Shaping a nanobody against an anti-sigma factor antagonist

The target, an anti-sigma factor antagonist from a Clostridiales bacterium: MQKTTMRALCIALEGELDHHNTEAIRQQLDRAIARSRGNLILDFAQVTLMDSSGIGLLIGRYKKLKEKGMRLFVKNVNPYVDKLFRMSGLYSIIEKIS

The starting nanobody: QVQLVESGGGLVQVGGSLRLSCVVSGSAFNAFISGWYRQAPGKRREMVADIFLNGEKYYAGSVKGRFTISRDNAKKTSYLQMNNVKPEDTGVYYCRLLSLTEYWGQGTQVTVSS

Modelled complex:
């Protein structure tokens, strides 16, 4: 019987992931990653817009998770954000899940 | 060691043109996103243009139709062609590579005079 295994942490993001607010989001995510013992799932259902600052935020979190042997997943990615991830090649380091 | 060196800045008359260059030394040229940012006195640094790994380009609304970003992979250089410049284009222009590490150039001053 498994008591505790690596459990994914799911965090819902909202609003715009841009240079105006990525610092606050970065701090929130870094605190969560520091406490996490499993992979990180970011829920994009409430994310309306994203720019390259948001892409940088994800890259930075990927690196932090990788240092802990953990992976970064995204879900509920709207077509606009999905296109940004494809154009940048970001899916080479993060994974979309349903 | 990755270094980004901007060049091409200077004084340009309203309505004129200027071409900025960013030469990348080291092995980081193929970034997820390459771009140009600018900072005017008293303002926050803002995106001017991005070119994505797949070659698609995005521009700030204030420069769309006037500025063109491009890159020459053989020369490891990105360019910002600035046409029909306006006083509000004045500022320090920085090139940026967003790879697994974020790299910035030192900046080059562009001053638009009337």
């Amino acid at each position: 019987m498994q008591k505790t295994t690596m459990r994914a942490l799911c965090i819902a993001l909202e609003g715009e992931l841009d240079h105006h607010n990525t610092e606050a989001i970065r701090q929130q995510l870094d605190r969560a990653i520091a406490r996490s013992r499993g992979n990180l799932i970011l829920d994009f259902a409430q994310v309306t817009l994203m720019d390259s600052s948001g892409i940088g935020l994800l890259i930075g979190r990927y690196k932090k998770l990788k240092e802990k042997g953990m992976r970064l997943f995204v879900k509920n990615v709207n077509p606009y954000v999905d296109k940004l991830f494809r154009m940048s090649g970001l899916y080479s380091i993060i994974e979309k899940i349903s | 060691q990755v270094q980004l060196v901007e060049s091409g800045g200077g004084l340009v008359q309203v309505g004129g043109s200027l071409r900025l260059s960013c030469v990348v030394s080291g092995s980081a040229f193929n970034a997820f996103i390459s771009g140009w940012y600018r900072q005017a006195p008293g303002k926050r640094r803002e995106m001017v243009a991005d070119i994505f790994l797949n070659g698609e380009k995005y521009y700030a609304g204030s420069v769309k139709g006037r500025f063109t970003i491009s890159r020459d992979n053989a020369k490891k250089t990105s360019y910002l062609q600035m046409n029909n410049v306006k006083p509000e284009d004045t500022g320090v222009y920085y090139c940026r590579l967003l790879s697994l590490t974020e790299y910035w150039g030192q900046g080059t001053q562009v001053t638009v005079s009337s």

The site is a largely helical patch of the target, running from Ser52 through Ile55, Gly56 and Ile59 to Tyr62 and Lys63, and taking in Leu84, Met87 to Leu90, and Ile93. Numbering is sequential along each chain, with no antibody scheme. Every structure and binding effect here is a model's prediction, and none is an experimental finding.

Each step mutates the incumbent, the best design so far. Mutated residues belong to the nanobody, and the residues they touch belong to the target.

We begin in CDR3, where Leu98 rests against Ile55, Gly56 and Ile59. Does L98P do anything to binding at all?

Prediction: Yes, it weakens it greatly, and no reliable pose emerges. Proline probably cannot cover this hydrophobic patch as leucine does, and it also constrains the backbone.

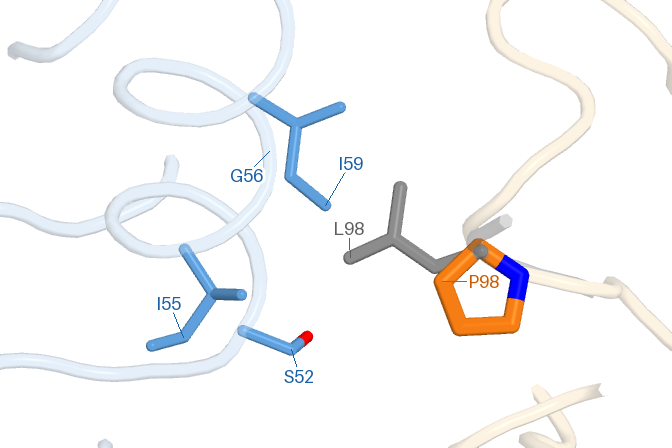
L98P overlaid on the earlier pose near target Ile55, Gly56 and Ile59, with the old side chain gray, the new one orange and target residues blue. Each close-up shows one of several predicted models, with close polar atoms joined by dashes; some don't hold up in repeat predictions, and the text doesn't count them.

In CDR2, Phe52 packs against Leu84, Met87 and Ser88, and Tyr58 against Met87. Does F52G/Y58M represent an improvement in binding?

Prediction: No, a large regression, with no dependable placement on the target. Stripping the ring from position 52 plausibly leaves a cavity, though the two mutations cannot be separated.

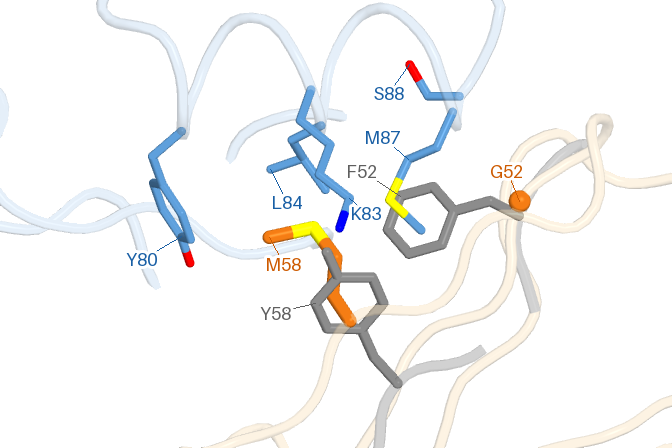
F52G/Y58M with target Leu84, Met87 and Ser88.

Take Phe52 again, with its neighbor Leu53, which touches Ser88 and makes a backbone-to-backbone hydrogen bond with Met87. Would you say F52Y/L53R raises binding?

Prediction: It does, and this pair joins the incumbent. Tyr52 and Arg53 keep the same contacts, so those do not explain the gain. Tyrosine preserves the ring, and a backbone bond can survive a change of side chain.

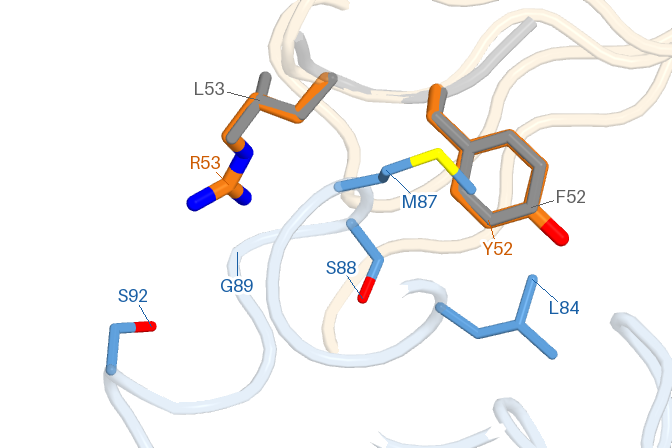
F52Y/L53R with target Leu84, Met87 and Ser88.

Arg96 in CDR3 hydrogen-bonds to the target's Ser52. What is the expected effect of R96F?

Prediction: It is expected to diminish binding sharply. Phe96 merely leans on the serine, and the nanobody's Thr101 loses a hydrogen bond to target Lys63. New contacts appear, from nanobody Tyr37 to target Ser53 and from Tyr58 to target Leu84, but the serine at 52 seems to need a polar partner here.

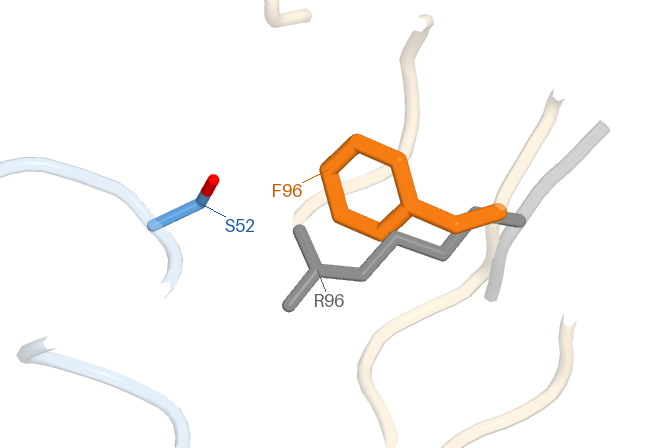
R96F with target Ser52.

Tyr52 now covers Leu84, Met87 and Ser88, while Leu98 covers Ile55, Gly56 and Ile59. Would Y52G/L98V make the binder better?

Prediction: Probably not; it looks far worse, and the complex cannot be modelled with confidence. Both mutations remove packing surface, and either could be responsible.

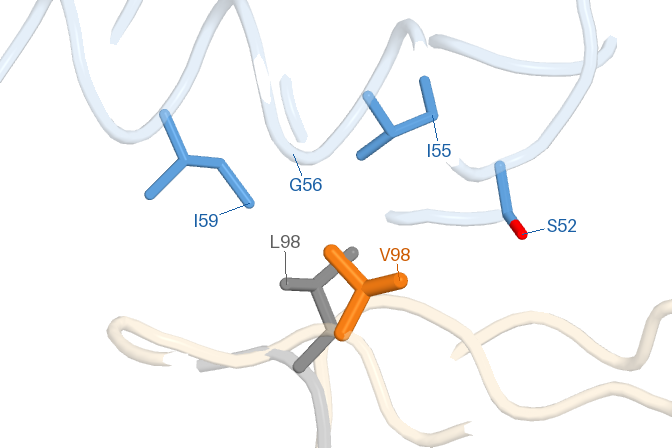
L98V with target Ile55, Gly56 and Ile59.

Phe32 in CDR1 touches Ile59, Ser88, Gly89, Leu90 and Ile93. Leu100 in CDR3 lies against Tyr62, its backbone bonded to Lys63. If the incumbent acquires F32L/L100R, which way does binding move?

Prediction: Downward, most likely. Leu32 lets go of Ile59, and Arg100 touches only Ile93. The nanobody's Arg53 also loses its backbone bond to target Met87, although Ile33 and Arg96 gain contacts. A smaller residue and a charged one may both suit this nonpolar surface less well.

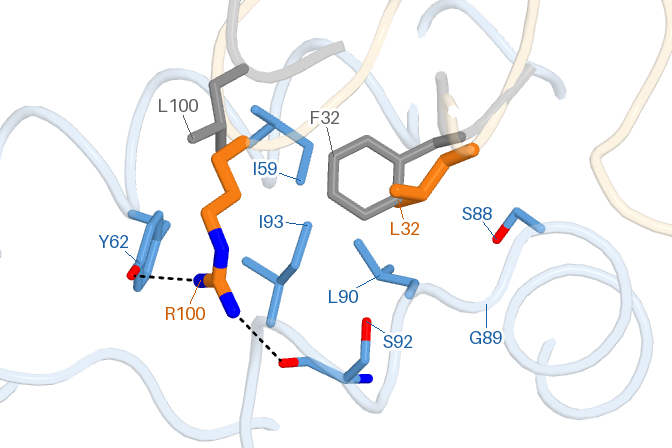
F32L/L100R with target Ile59, Tyr62, Leu90 and Ile93.

Back in CDR2, Tyr52 sits on Leu84, Met87 and Ser88, and Arg53 meets the last two. Does Y52D/R53K do anything to binding?

Prediction: Yes, it weakens it severely, leaving no credible pose. Lysine keeps arginine's charge, so suspicion falls on aspartate, which would put a charge against leucine and methionine.

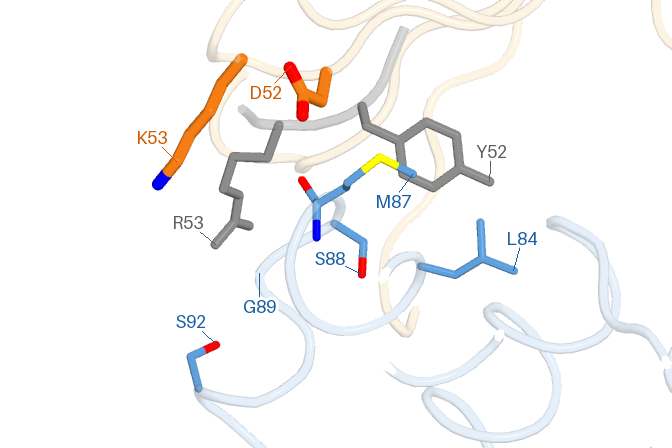
Y52D/R53K overlaid on the earlier pose, with target Leu84, Met87 and Ser88.

Beside Leu98 and its patch of Ile55, Gly56 and Ile59, Ser99 only grazes Ile59. Is L98Y/S99L an improvement?

Prediction: No, a major regression, and the nanobody's position becomes uncertain. Two larger side chains may crowd a loop that lies close to the helix.

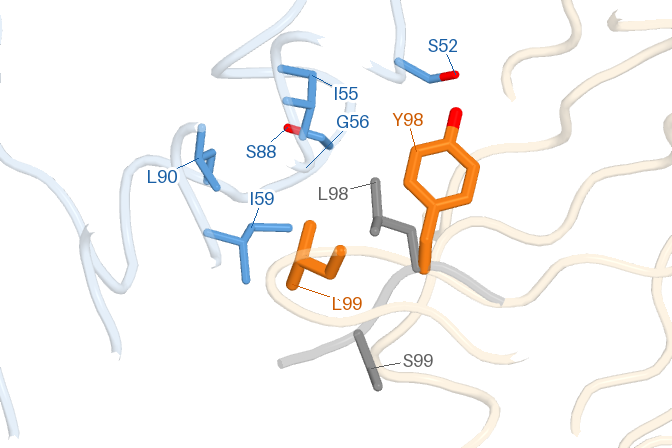
L98Y/S99L overlaid on the earlier pose, with target Ile55, Gly56 and Ile59.

Ile33 in CDR1 contacts the target's Ser52 and Ile55, and Thr101 in CDR3 hydrogen-bonds to Lys63. Does I33Q/T101D raise binding?

Prediction: It doesn't; it lowers it. Asp101 forms a salt bridge with Lys63, while Gln33 keeps only the serine contact. Perhaps polar glutamine is costly to bury here; in any case, a new salt bridge does not guarantee a better design.

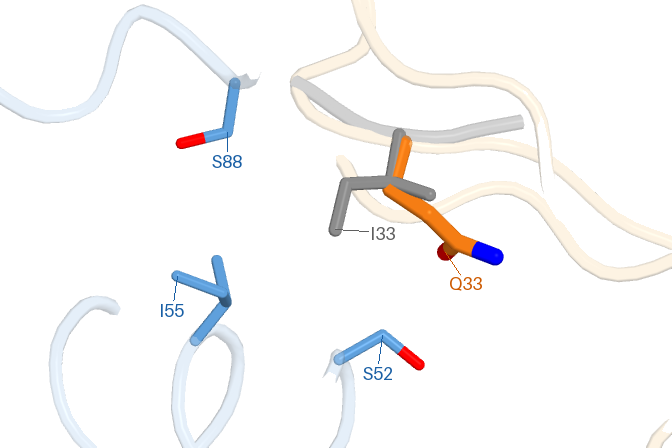
I33Q with target Ser52 and Ile55.

Arg53 holds the backbone of Met87 and touches Ser88, and Leu98 still lies over Ile55, Gly56 and Ile59. What should we expect from R53Q/L98S?

Prediction: Binding is expected to diminish greatly. Gln53 retains arginine's contacts, but Ser98 makes no lasting contact. The nanobody's Leu100 loses its backbone bond to target Lys63, while Arg96 gains a bond to the backbone of target Ser52. The uncovered hydrophobic patch is the likelier cause.

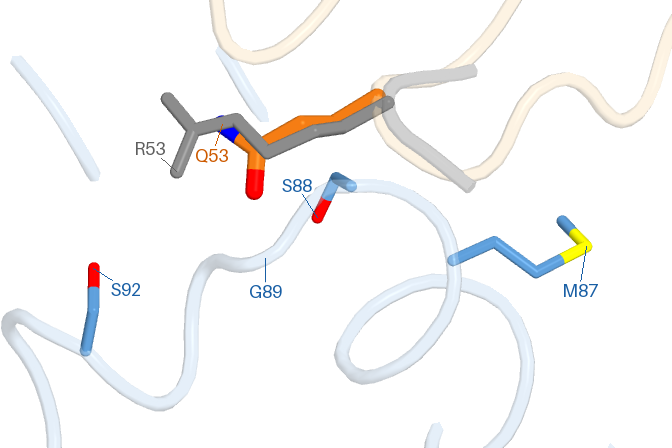
R53Q with target Met87 and Ser88.

Consider Leu100 alone, with its side chain on Tyr62 and its backbone bonded to Lys63. Would L100W make the binder better?

Prediction: Probably not; it looks much worse. Yet Trp100 keeps both interactions and adds Ile93, so the contacts do not account for the drop. The bulky, rigid ring may fit awkwardly.

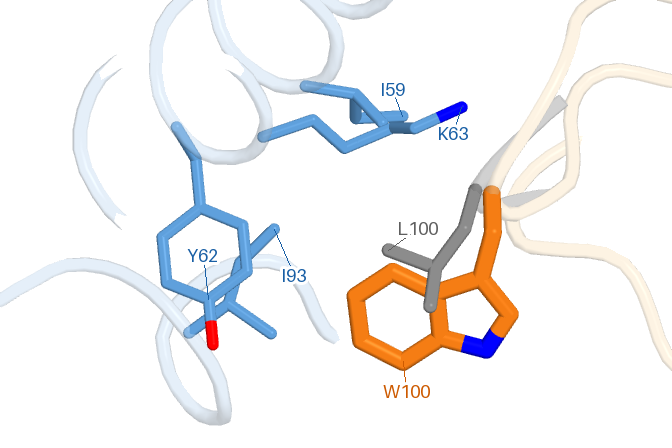
L100W with target Tyr62, Lys63 and Ile93.

Tyr58 in CDR2 leans on Met87. If the incumbent takes on Y58I, in which direction does binding go?

Prediction: Upward, most likely, and Y58I is carried forward. Ile58 hardly reaches Met87, so the benefit has no obvious source in the contacts. The ring at this position appears dispensable.

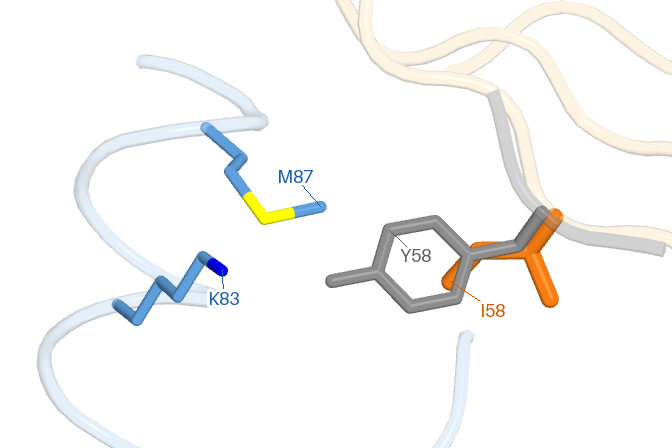
Y58I with target Lys83 and Met87.

In the current incumbent, Glu56 of CDR2 forms a salt bridge with Lys83 and touches Met87, and Leu98 keeps its place on Ile55, Gly56 and Ile59. Does E56V/L98P affect binding at all?

Prediction: Yes, it weakens it greatly, and the pose shifts. Val56 keeps only Met87, and Pro98 ends up on target Ser52. Framework residues Tyr37 and Arg44 reach the target's His19 and His20, while Arg96 and Leu100 lose their holds. L98P was very damaging alone, so it could suffice to explain this.

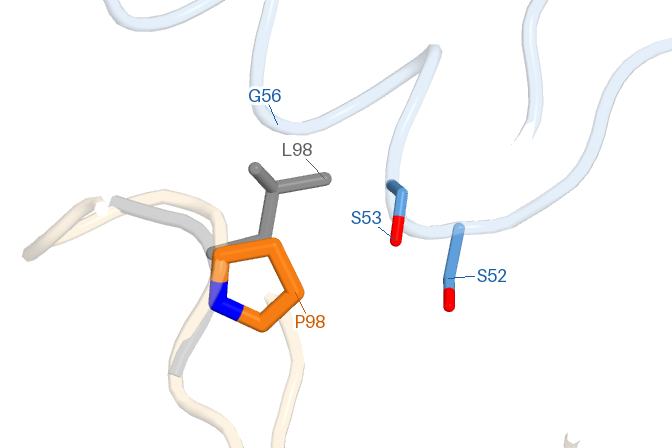
L98P with target Ser52, Ser53 and Gly56, the earlier binder overlaid on the new pose.

Arg53 meets Met87 and Ser88, and Arg96 bonds to the target's Ser52. Does R53S/R96H represent an improvement?

Prediction: No, a steep regression, without a trustworthy pose. Histidine may be too short to replace arginine's hydrogen bond, though a share for the other mutation cannot be excluded.

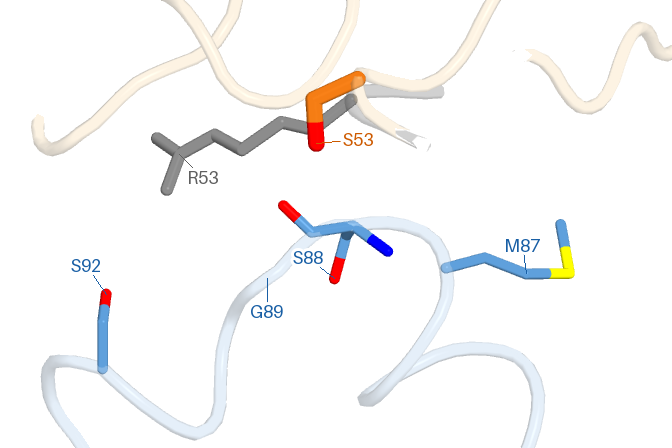
R53S overlaid on the earlier pose, with target Met87 and Ser88.

Ile33 touches the target's Ser52 and Ile55. Leu100 now contacts Ile93 as well as Tyr62, and keeps its backbone bond to Lys63. Can you say whether I33V/L100M raises binding?

Prediction: It does, and both mutations enter the incumbent. Val33 touches only the serine, while Met100 spreads across Ile59, Tyr62, Lys63 and Ile93 with the backbone bond intact. Flexible, nonpolar methionine may follow this surface better than tryptophan or arginine, but neither mutation is tested alone.

Elsewhere, the nanobody's Tyr37 and Arg44 settle against target His19 and His20, Asp50 replaces Tyr37 in bonding to target Ser52, and Phe32 releases target Ile93.

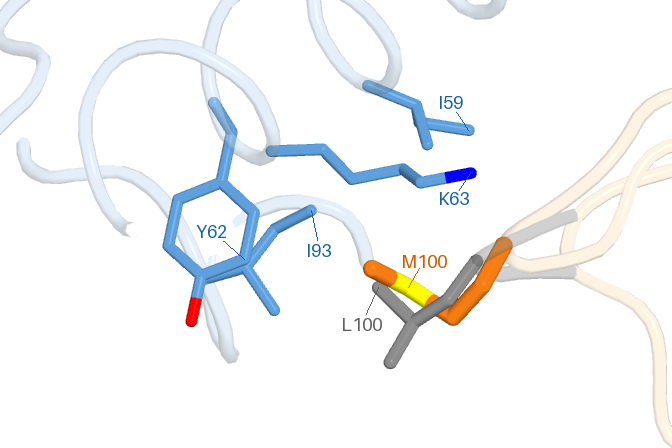
L100M with target Ile59, Tyr62, Lys63 and Ile93.

That leaves Phe32 on Ile59, Ser88, Gly89 and Leu90. What effect do you expect from F32V?

Prediction: It is expected to diminish binding. Val32 reaches only Ser88, and the nanobody's Arg53 loses its contacts with target Met87 and Ser88. The ring probably both fills this space and steadies the neighboring CDR2.

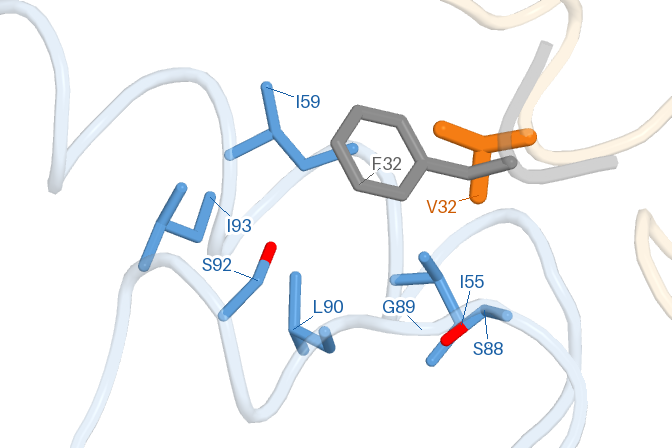
F32V with target Ile59, Ser88, Gly89 and Leu90.

Val33 touches the target's Ser52, and Arg96 now bonds to both the side chain and the backbone of that serine. Would V33K/R96V make the binder better?

Prediction: Probably not; it looks far worse, and no convincing complex forms. Valine cannot make arginine's hydrogen bonds, and lysine may bring an unpaired charge into the interface.

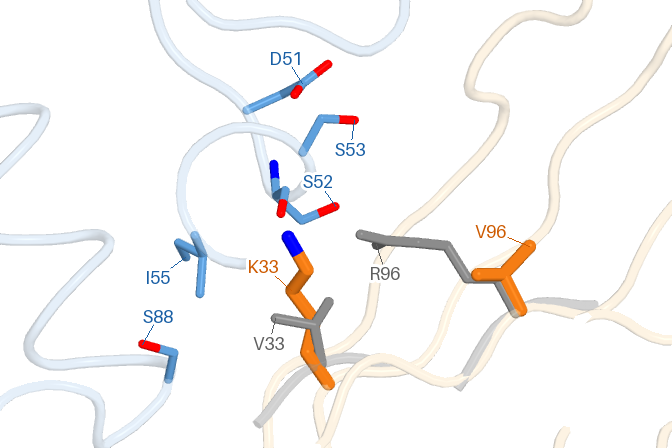
V33K/R96V overlaid on the earlier pose, with target Asp51, Ser52 and Ile55.

Pair Val33, on the target's Ser52, with Leu98, on Ile55, Gly56 and Ile59. If the incumbent acquires V33T/L98K, where does binding head?

Prediction: Steeply downward, most likely, with the pose left unresolved. Threonine is close to valine in shape, so the charged lysine on a hydrophobic patch is the stronger suspect.

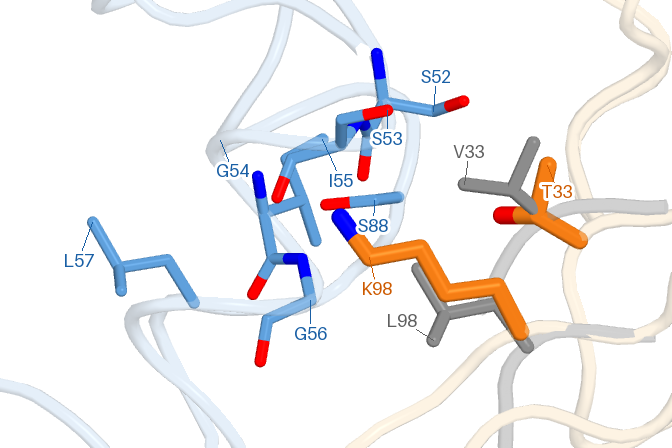
V33T/L98K overlaid on the earlier pose, with target Ser52, Ile55 and Gly56.

Phe32 packs against Ile59 and Ser88 to Leu90, while Glu56 pairs with Lys83 and touches Met87. Does F32L/E56R do anything to binding?

Prediction: Yes, it weakens it. Leu32 trades Gly89 for Ile93, and Arg56 stays on Met87 but brings a positive charge close to Lys83. Repulsion in place of a salt bridge is a plausible cause, as is the missing ring.

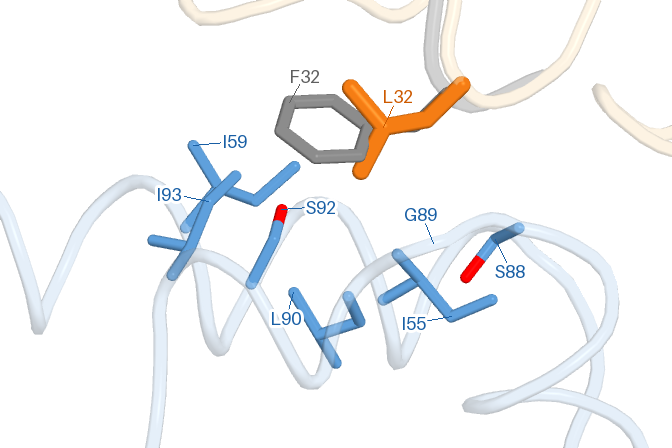
F32L with target Ile59, Gly89, Leu90 and Ile93.

The best design overall carries I33V/F52Y/L53R/Y58I/L100M. It is predicted to bind far better than the starting nanobody, through a confidently modelled interface.

Its sequence: QVQLVESGGGLVQVGGSLRLSCVVSGSAFNAFVSGWYRQAPGKRREMVADIYRNGEKIYAGSVKGRFTISRDNAKKTSYLQMNNVKPEDTGVYYCRLLSMTEYWGQGTQVTVSS

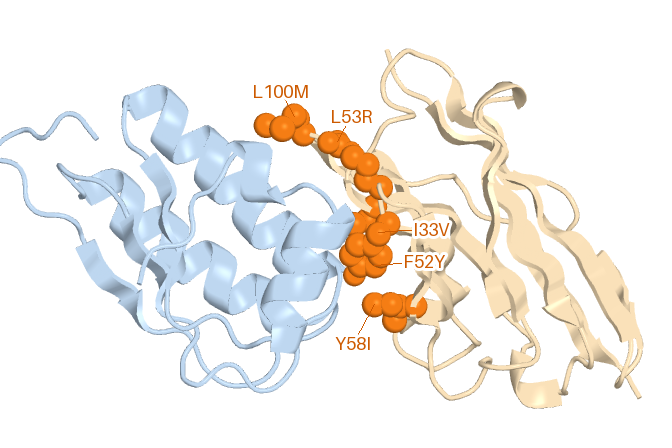
The final complex, with the target pale blue, the nanobody pale orange and side chains that differ from the start as orange spheres.

What, then, does this target want from a binder? The predictions favor three hydrophobic anchors: Leu98 on target Ile55, Gly56 and Ile59; an aromatic residue at 52 on target Leu84, Met87 and Ser88; and Phe32 between target Ile59 and Leu90. Beside them, they favor Arg96 and Asp50 hydrogen-bonding to target Ser52, Glu56 facing target Lys83, and the backbones of nanobody residues 53 and 54 bonded to target Met87.

The preferred design also has flexible methionine at 100 and Thr101 next to target Lys63, small nonpolar valine at 33, and isoleucine at 58. Its framework residues Tyr37, Arg44, Arg45 and Trp104 meet the target's His19 and His20.

The predictions argue against replacing Leu98 or Arg96, removing the rings at 32 or 52, placing tryptophan at 100, and putting charges on the hydrophobic patches. Several of these lessons rest on paired mutations, so the share of each single residue remains an inference.